A nanobody against a Bacteroidota acyl carrier protein

An aspartate, sharing a helix with a methionine, a cysteine and phenylalanines, put a negative charge beside the largely hydrophobic middle of this site. The target was an acyl carrier protein from Bacteroidota, possibly a single domain of it, and the binder was a 126-residue nanobody. All structures were modelled, and every effect on binding was a computed judgement of the modelled interface, with nothing measured.

Target sequence: MEKEIKLGVYRILRKLGVNREEIYPEAKFNTDYFFDDMDWNCFLFFIESKFNISISDDEQKELVTVANTIDIVDRHVHAMHIN

Starting nanobody: QVQLQESGGGLVQAGGSLRLSCAASGSLDNVLLMGWYRQAPGKEREFVAGIDDDEYINYADSVKGRFTISRDNAKNTVYLQMNSLKPEDTAVYYCAVMVLVPSGSGSYRGRLYDYWGQGTQVTVSS

Backbone model:
Amino acid sequence: MEKEIKLGVYRILRKLGVNREEIYPEAKFNTDYFFDDMDWNCFLFFIESKFNISISDDEQKELVTVANTIDIVDRHVHAMHIN
Amino acid sequence: QVQLQESGGGLVQAGGSLRLSCAASGSLDNVLLMGWYRQAPGKEREFVAGIDDDEYINYADSVKGRFTISRDNAKNTVYLQMNSLKPEDTAVYYCAVMVLVPSGSGSYRGRLYDYWGQGTQVTVSS
């Protein structure tokens, strides 16, 4: 479950043009990838559409690192698949 | 460079339907996302619907179940079928594409660029 989510998030980052060697859990979107508003809008679109989730404004504040994204997606997917 | 041409806007009564088209031309390599945005008078531009290069789709909550986005890859054209139109759907509708330019030598990542159409007016009378 979390492994599939991790690979999906990594694939989205590569789709956005982040080089493979720059993708690791501790990477920060603002300081390591220099995401601007367009990068953020596209990233959120891809995450929400791929995983069929809706990330709230409050949850978006937690999106500092790649690992934070994986955790938030995992939380939503786990909530949909209780058991 | 990417050029976008919207069509299909107009005046329709509430409950009616319209189909918008957006034809894309130019340098269409690495188009990641095609979508529709709208801007009502006195409001900020808002997302309506989008379709990505893996054909995943997302809609704004306000249009779910009423609007349908689709794409014809052979024609490089995206469509927005708008059903059950309401007066609050009145806006200028813009087509947009997001394009990735891959990283060059010494670059840590590629860059996203957006391209926009001129907009088409949709007016829904009550």
């Amino acid at each position: 479950m979390e492994k599939e989510i991790k690979l999906g998030v990594y694939r989205i980052l590569r789709k956005l043009g982040v080089n493979r060697e720059e993708i690791y859990p501790e990477a920060k979107f603002n300081t390591d990838y220099f995401f601007d508003d367009m990068d953020w809008n596209c990233f959120l679109f891809f995450i929400e559409s791929k995983f069929n989730i809706s990330i709230s404004d409050d949850e978006q504040k937690e999106l500092v690192t790649v690992a934070n994204t994986i955790d938030i997606v995992d939380r939503h997917v786990h909530a949909m698949h209780i058991n | 460079q990417v050029q976008l041409q919207e069509s299909g806007g107009g005046l329709v009564q509430a409950g009616g339907s319209l189909r918008l088209s957006c034809a894309a031309s130019g340098s269409l390599d690495n188009v990641l996302l095609m979508g529709w945005y709208r801007q009502a008078p006195g409001k900020e531009r808002e997302f309506v619907a989008g379709i990505d290069d893996d054909e995943y789709i997302n809609y704004a909550d306000s249009v779910k179940g009423r609007f349908t986005i689709s794409r014809d890859n052979a024609k490089n054209t995206v469509y927005l079928q708008m059903n059950s139109l309401k007066p609050e759907d009145t806006a200028v509708y813009y087509c947009a594409v997001m394009v990735l330019v891959p990283s060059g030598s010494g670059s840590y990542r590629g860059r996203l660029y957006d391209y926009w159409g001129q907009g088409t007016q949709v007016t829904v009378s009550s």

Numbering runs sequentially along each chain rather than by an antibody scheme, and all substitutions were in the binder. At the start, its CDR1 and CDR2 lay against the target's Lys15, Phe45 and Phe46. CDR3 reached from the target's Met38, Asp39 and Cys42 to the loops carrying Gly17, Asn19 and Phe34.

Variant 1. Changing serine 107 to threonine in CDR3 left predicted binding about the same. Ser107 had made a backbone hydrogen bond to the target's Asn19, which threonine only grazed, and the binder's Tyr108 left the target's Tyr33. These contacts apparently mattered little here, and the starting design remained the running best.

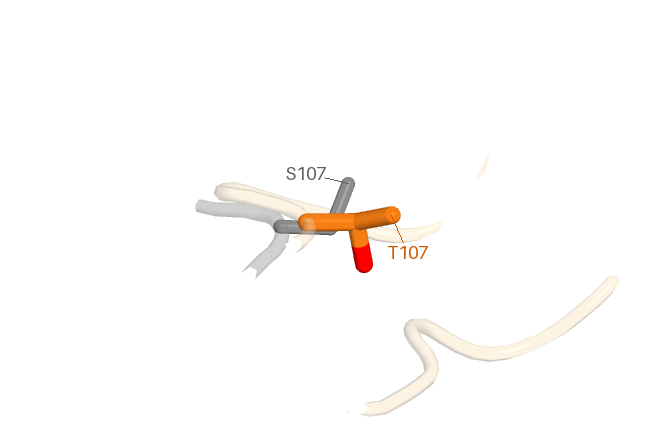
Serine 107 to threonine, with no target residue near enough to draw; close-ups show old side chains in gray, new ones in orange and target residues in blue. These views use one predicted model apiece and draw its polar contacts as dashes; only those that persist from model to model count as bonds in the text.

Variant 2. Leucine 32 to phenylalanine in CDR1, with tyrosine 108 to methionine in CDR3, was predicted to impair binding. Leu32 had rested on the target's Lys15, Leu16 and Phe46, and Tyr108 on its Tyr33 and Phe34. The variant could not be placed reliably on the target, leaving no new contacts to interpret, and was dropped.

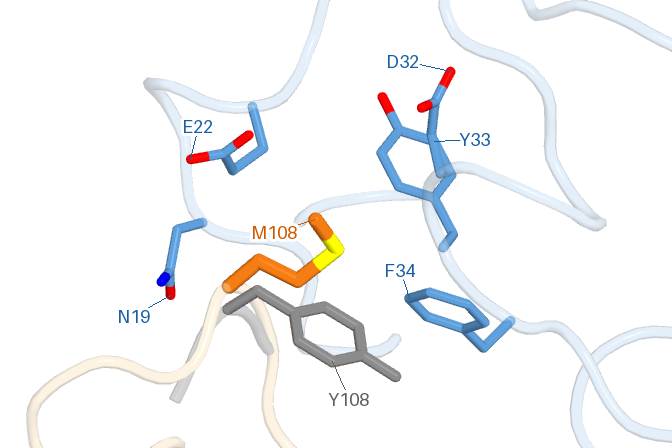
Tyrosine 108 to methionine, with target Asn19, Glu22, Asp32, Tyr33 and Phe34.

Variant 3. With tyrosine 108 to arginine alone, predicted binding was stronger. Tyrosine had lain against the target's Tyr33 and Phe34. Arginine formed a salt bridge with target Asp39, hydrogen-bonded to the backbone of Leu16 and Tyr33, and packed against Val18 and Tyr33. It took over those backbone bonds from the binder's Arg109, while binder Gly106 and Ser107 gained bonds to target Asn19. A long side chain with a positive, hydrogen-donating tip suits a pocket of carbonyls and a carboxylate, and supplying it from position 108 seemed to seat the loop better. This became the running best.

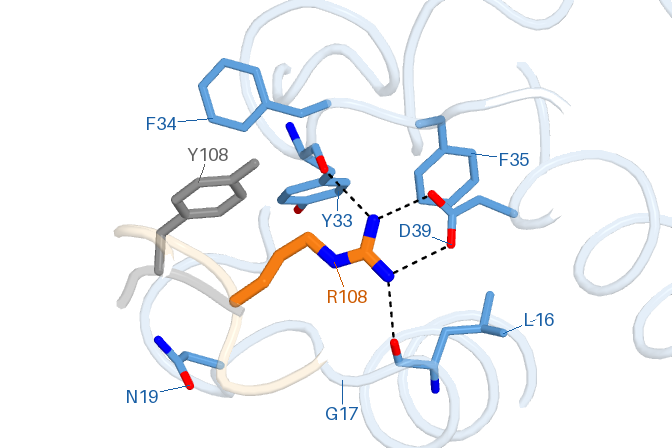
Tyrosine 108 to arginine, with target Leu16, Gly17, Asn19, Tyr33, Phe34, Phe35 and Asp39.

Variant 4. Serine 107 to threonine and leucine 112 to valine, both in CDR3, gave higher predicted affinity. Threonine kept serine's contacts with the target's Asn19, Glu22 and Asp32. Valine gave up leucine's contact with target Leu16, stayed on Met38 and Cys42, and added packing and a backbone hydrogen bond at Asp39. The binder's Arg108 also reached target Phe35. A shorter side chain may have let the loop approach the helix, though neither substitution was isolated in this background. Both were carried forward.

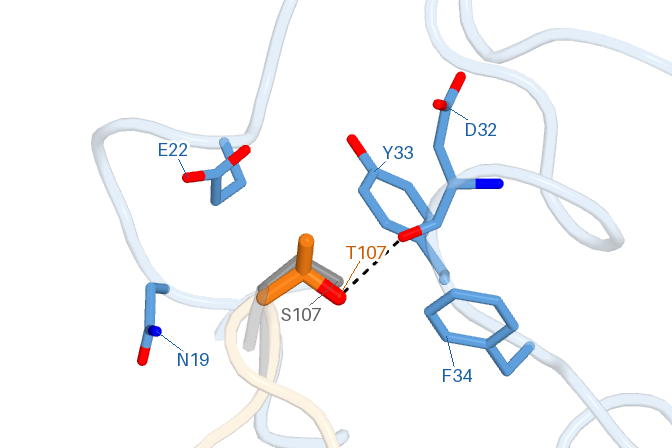
Serine 107 to threonine, with target Asn19, Glu22, Asp32, Tyr33 and Phe34.

Variant 5. Aspartate 52 to glycine in CDR2, with aspartate 114 to threonine in CDR3, was predicted to improve binding. Asp52 had pressed against the target's Phe46, which glycine hardly reached, and threonine kept aspartate's contact with target Met38. The binder's Asp54 lost its salt bridges to target Arg11 and Lys15. The contacts alone did not explain the gain, but removing charges from beside hydrophobic residues may have lowered the cost of shedding water. The pair joined the running best.

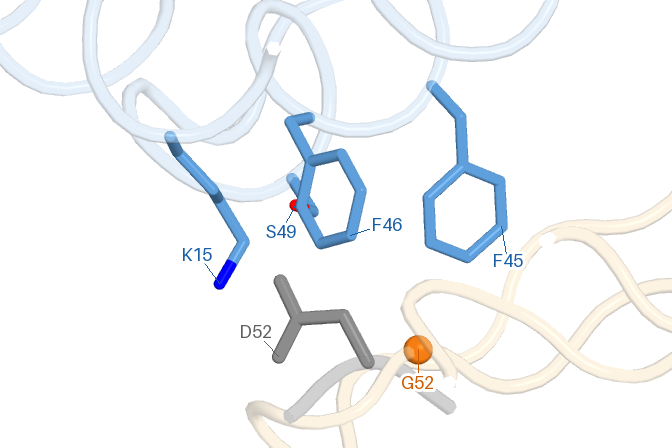
Aspartate 52 to glycine, with target Lys15, Phe45, Phe46 and Ser49.

Variant 6. Leucine 100 to valine and glycine 110 to aspartate, both in CDR3, made predicted binding much weaker. Leu100 had covered the target's Leu16 and Gly17, and valine fell short of them. Asp110 kept glycine's backbone bond to target Gly17, but the binder's Arg109 stopped packing there. Lost hydrophobic cover or a charged side chain in a close-fitting loop could have been responsible. Neither was kept.

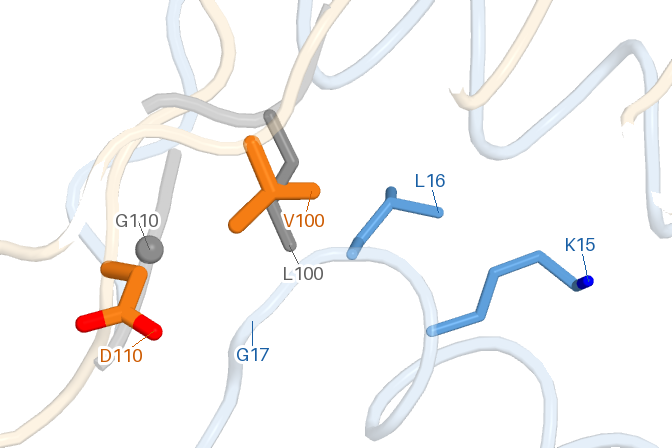
Leucine 100 to valine and glycine 110 to aspartate, with target Lys15, Leu16 and Gly17.

Variant 7. The variant with leucine 33 to phenylalanine in CDR1 and glycine 50 to tyrosine in CDR2 was predicted to bind far worse. Leu33 had packed against the target's Phe45, with Gly50 just within reach. The new rings lay on target Phe46 instead, the tyrosine also on Ser49. Binder Leu32 lost target Cys42 and Phe46, and binder Asn58 lost Phe45. The added bulk probably displaced the binder from this helix, and the pair was set aside.

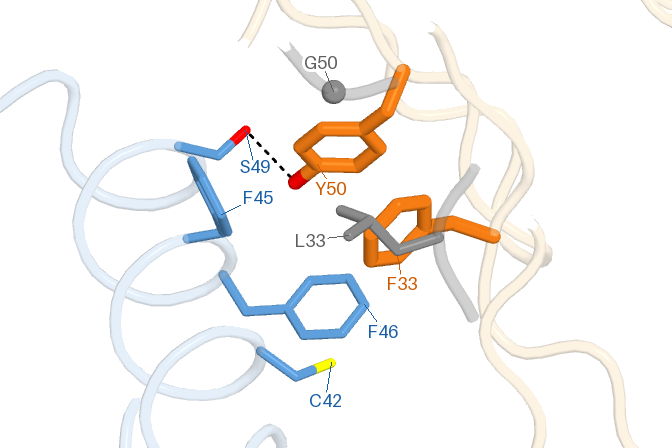
Leucine 33 to phenylalanine and glycine 50 to tyrosine, with target Cys42, Phe45, Phe46 and Ser49.

Variant 8. Aspartate 53 to glutamate and tyrosine 56 to tryptophan, both in CDR2, left predicted affinity essentially unchanged. Glutamate preserved the salt bridge with the target's Lys15. Tryptophan lay on target Ser49, as tyrosine had, and extended to Lys50. This edge seemed to tolerate larger residues of like chemistry without rewarding them. The running best stood.

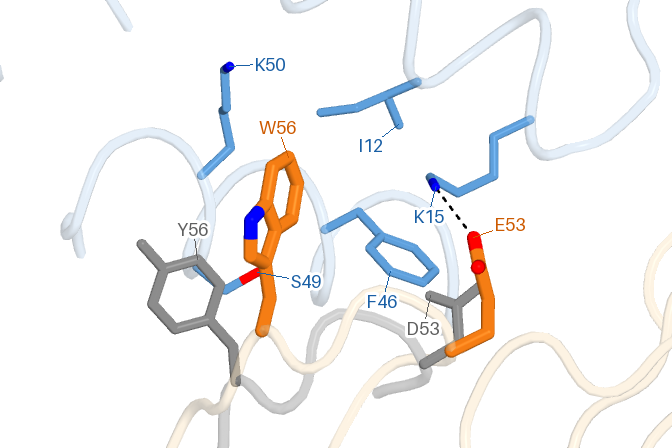
Tyrosine 56 to tryptophan and aspartate 53 to glutamate, with target Ile12, Lys15, Phe46, Ser49 and Lys50.

Variant 9. Isoleucine 57 to leucine in CDR2, with arginine 108 to leucine, was predicted to impair binding severely. Leu57 gained a backbone bond to the target's Ser49, where isoleucine had no consistent contact. Leu108 could not reproduce arginine's salt bridge or side-chain hydrogen bonds and made only a backbone bond to target Asn19. The binder's Arg109 moved toward target Tyr33, and binder Gly106 and Thr107 lost their bonds to Asn19, suggesting that the loop had slipped. The variant was discarded.

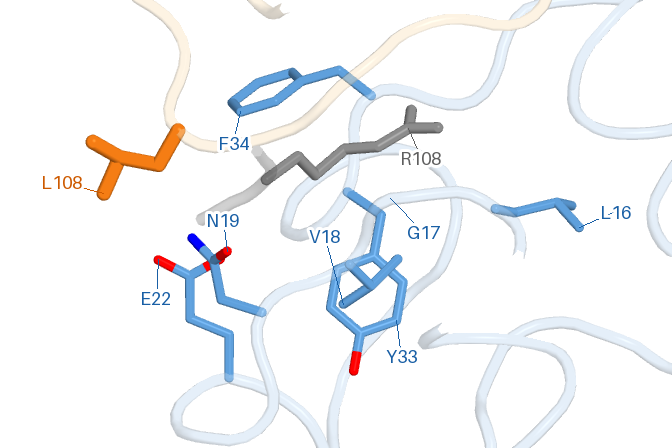
Arginine 108 to leucine, with target Leu16, Gly17, Val18, Asn19, Glu22, Tyr33 and Phe34.

Variant 10. After aspartate 54 to glutamate in CDR2 and arginine 111 to leucine in CDR3, predicted binding was comparable. Glu54 lost aspartate's contact with the target's Phe46, while binder Tyr56 settled onto Phe45 and Phe46, perhaps compensating. Leu111, like arginine, only skimmed target Leu16 and Asp39, so that charge appeared dispensable. The running best was retained.

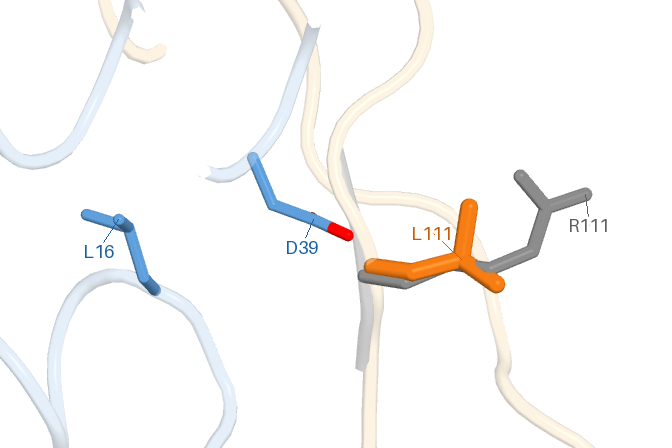
Arginine 111 to leucine, with target Leu16 and Asp39.

Variant 11. Predicted affinity was much lower with aspartate 53 to asparagine and arginine 108 to alanine. Asn53 reduced the salt bridge with the target's Lys15 to a hydrogen bond. Alanine was too short to reach target Asp39, and binder Thr107 came off Asn19 and Glu22. The binder's Arg109 again shifted to target Tyr33, a resemblance to variant 9 that pointed to position 108 as the likelier cause. Both were dropped.

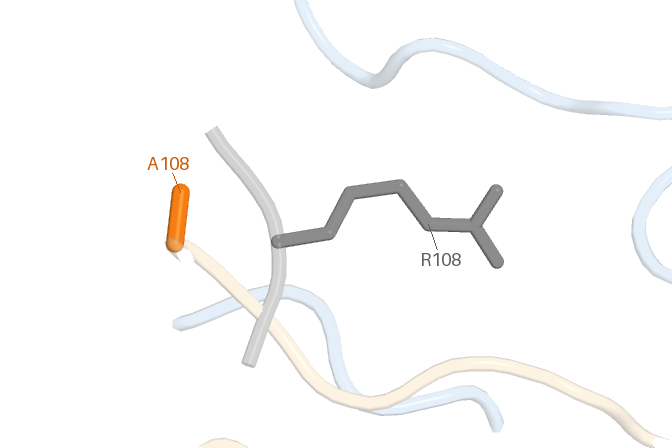
Arginine 108 to alanine, with the old binder laid onto the new pose and no target residue near enough to draw.

Variant 12. Glycine 110 to alanine and arginine 111 to proline weakened predicted binding greatly. Ala110 kept the backbone bond to the target's Gly17, and Pro111, like arginine, had little contact. However, binder Arg108 took up backbone bonding to target Asn19 and packing on Glu22, while binder Gly106 and Thr107 lost contacts there. Both substitutions restrict backbone angles, which may have forced the loop out of register. Neither went forward.

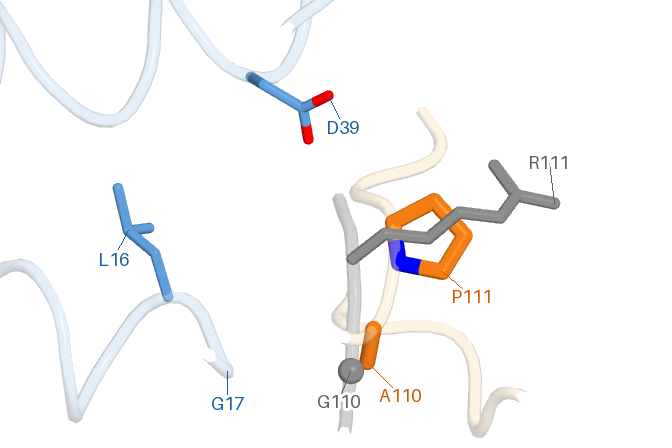
Glycine 110 to alanine and arginine 111 to proline, with target Leu16, Gly17 and Asp39.

Variant 13. Glycine 106 to lysine in CDR3, with arginine 108 to tyrosine, was predicted to bind much worse. Lys106 lost glycine's backbone bond to the target's Asn19, and Tyr108 found no stable contact in place of arginine's network. The binder's Arg109 resumed its original bonds to the backbone of target Leu16 and Tyr33, while binder Thr107 left Asn19. This looked like a reversal of variant 3, and it was not kept.

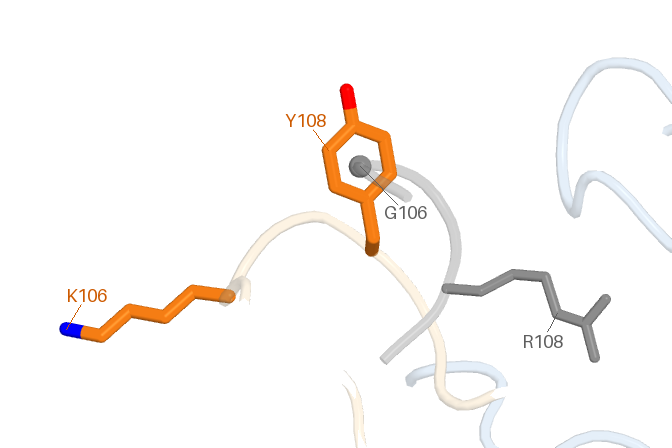
Arginine 108 to tyrosine and glycine 106 to lysine, with the old binder laid onto the new pose and no target residue near enough to draw.

Variant 14. Methionine 98 to isoleucine and arginine 111 to lysine, both in CDR3, lowered predicted affinity. Met98 had touched the target's Cys42, whereas isoleucine touched Met38 instead. Lys111 stayed as peripheral as arginine. Since position 111 had tolerated leucine, the likelier cost was replacing flexible methionine with a shorter, branched side chain. The running best stayed.

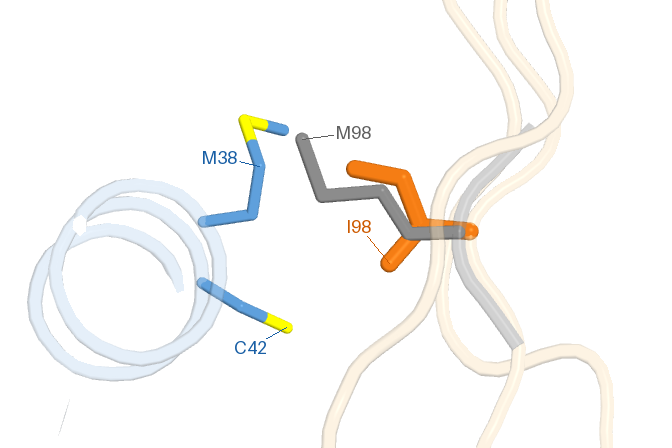
Methionine 98 to isoleucine, with target Met38 and Cys42.

Variant 15. Arginine 109 to serine and threonine 114 to serine had no clear effect on predicted binding. Ser109 kept the backbone bonds to the target's Gly17 and Asn19, but lost arginine's packing on Gly17 and its bond to the Arg14 backbone. Ser114 still touched target Met38. With binder Arg108 in the pocket, position 109 seemed not to need a charge. The pair was not adopted.

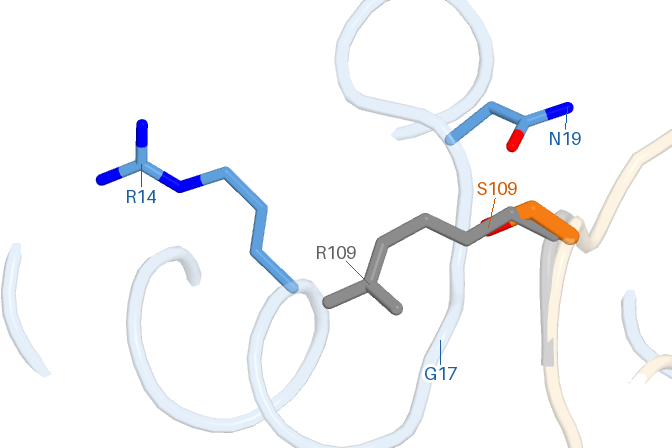
Arginine 109 to serine, with target Arg14, Gly17 and Asn19.

Variant 16. Leucine 32 to threonine with arginine 108 to glycine gave far weaker predicted binding. Threonine scarcely reached the target's Lys15, Cys42 and Phe46, which leucine had covered. Gly108 made only a backbone bond to target Asn19, and binder Gly106 and Thr107 lost theirs. The binder's Arg109 moved to the backbone of target Leu16 and Tyr33 without rescuing the variant. Both losses may have counted, and it was discarded.

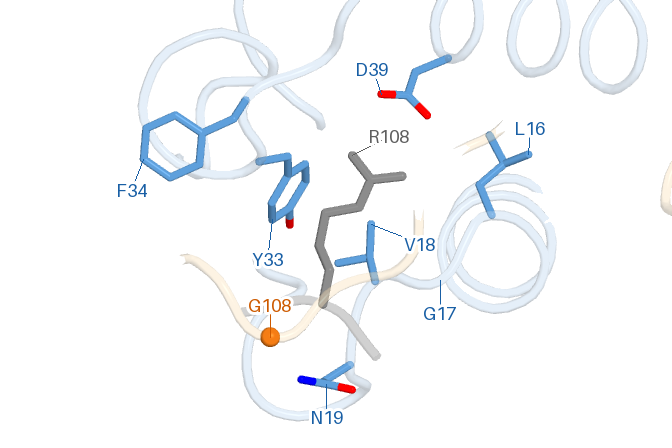
Arginine 108 to glycine, with target Leu16, Gly17, Val18, Asn19, Tyr33, Phe34 and Asp39.

Variant 17. With aspartate 54 to asparagine and arginine 108 to leucine, predicted affinity was far lower. Asn54 kept aspartate's contact with the target's Phe46, while Leu108 left the pocket for target Phe34 and Asn19. Binder Arg111 formed salt bridges with target Asp36 and Asp39, but binder Gly106 and Thr107 lost bonds to Asn19. Pairing with Asp39 from elsewhere was apparently no replacement for Arg108, and the running best held.

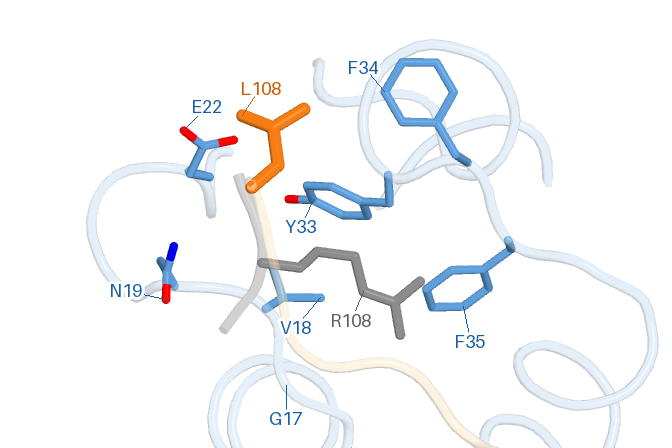
Arginine 108 to leucine, with target Gly17, Val18, Asn19, Glu22, Tyr33, Phe34 and Phe35.

Variant 18. Leucine 33 to alanine with arginine 109 to tyrosine was predicted to bind better. Alanine still touched the target's Phe45. Tyrosine kept arginine's hydrogen bonds to target Arg14, Gly17 and Asn19, and broadened the packing from Gly17 to Val18 and Asn19. Binder Ser105 and Tyr113 gained contacts with target Phe34 and Met38, respectively. A flat ring may cover this loop well, and alanine may have eased the fit at the helix, but their shares could not be separated. Both were kept.

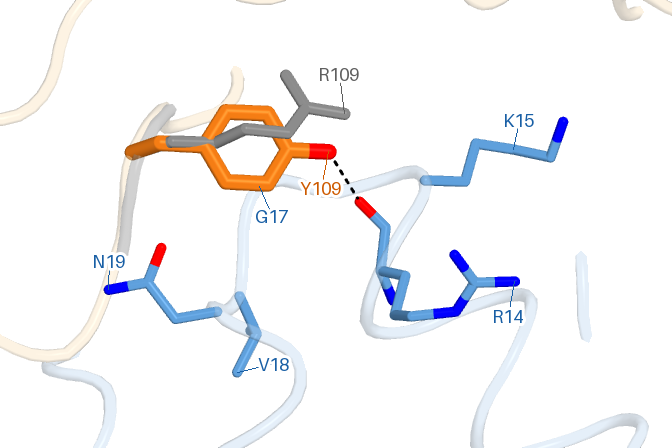
Arginine 109 to tyrosine, with target Arg14, Lys15, Gly17, Val18 and Asn19.

Variant 18 was the best design overall, with a confidently modelled interface and much stronger predicted binding than the start. Its substituted residues were Ala33, Gly52, Thr107, Arg108, Tyr109, Val112 and Thr114.

Final nanobody: QVQLQESGGGLVQAGGSLRLSCAASGSLDNVLAMGWYRQAPGKEREFVAGIGDDEYINYADSVKGRFTISRDNAKNTVYLQMNSLKPEDTAVYYCAVMVLVPSGSGTRYGRVYTYWGQGTQVTVSS

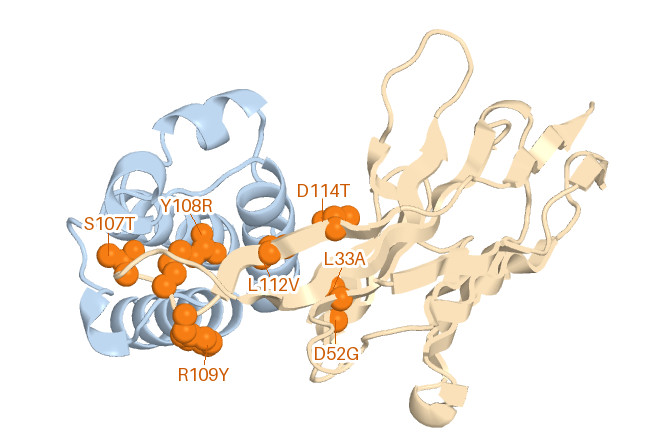
The whole final complex, with the target in pale blue, the binder in pale orange and side chains that differ from the start as orange spheres.

The predictions favored, above all, arginine at binder position 108, pairing with the target's Asp39 and bonding to the backbone of Leu16 and Tyr33. It was the only gain traced to a single substitution, and every variant that removed it was predicted to bind far worse, although each carried another change. Around it, they favored a CDR3 backbone able to bond with the target's Gly17 to Asn19 loop, with glycine at binder positions 106 and 110, threonine or serine at 107, and an aromatic ring at 109.

Against the target's hydrophobic patch from Leu16 to Met38, Cys42, Phe45 and Phe46, the models favored leucine at binder positions 32 and 100, methionine at 98, valine at 112, small residues at 33, 50 and 52, and a neutral one at 114. At the rim, an acid at binder position 53 paired with target Lys15, and an aromatic at 56 lay over Ser49 and Lys50. These preferences came from paired substitutions and were less certain. The predictions argued against adding bulky rings at binder positions 33 and 50 together, shortening the side chains at 32, 98 or 100, and stiffening the backbone at 110 and 111.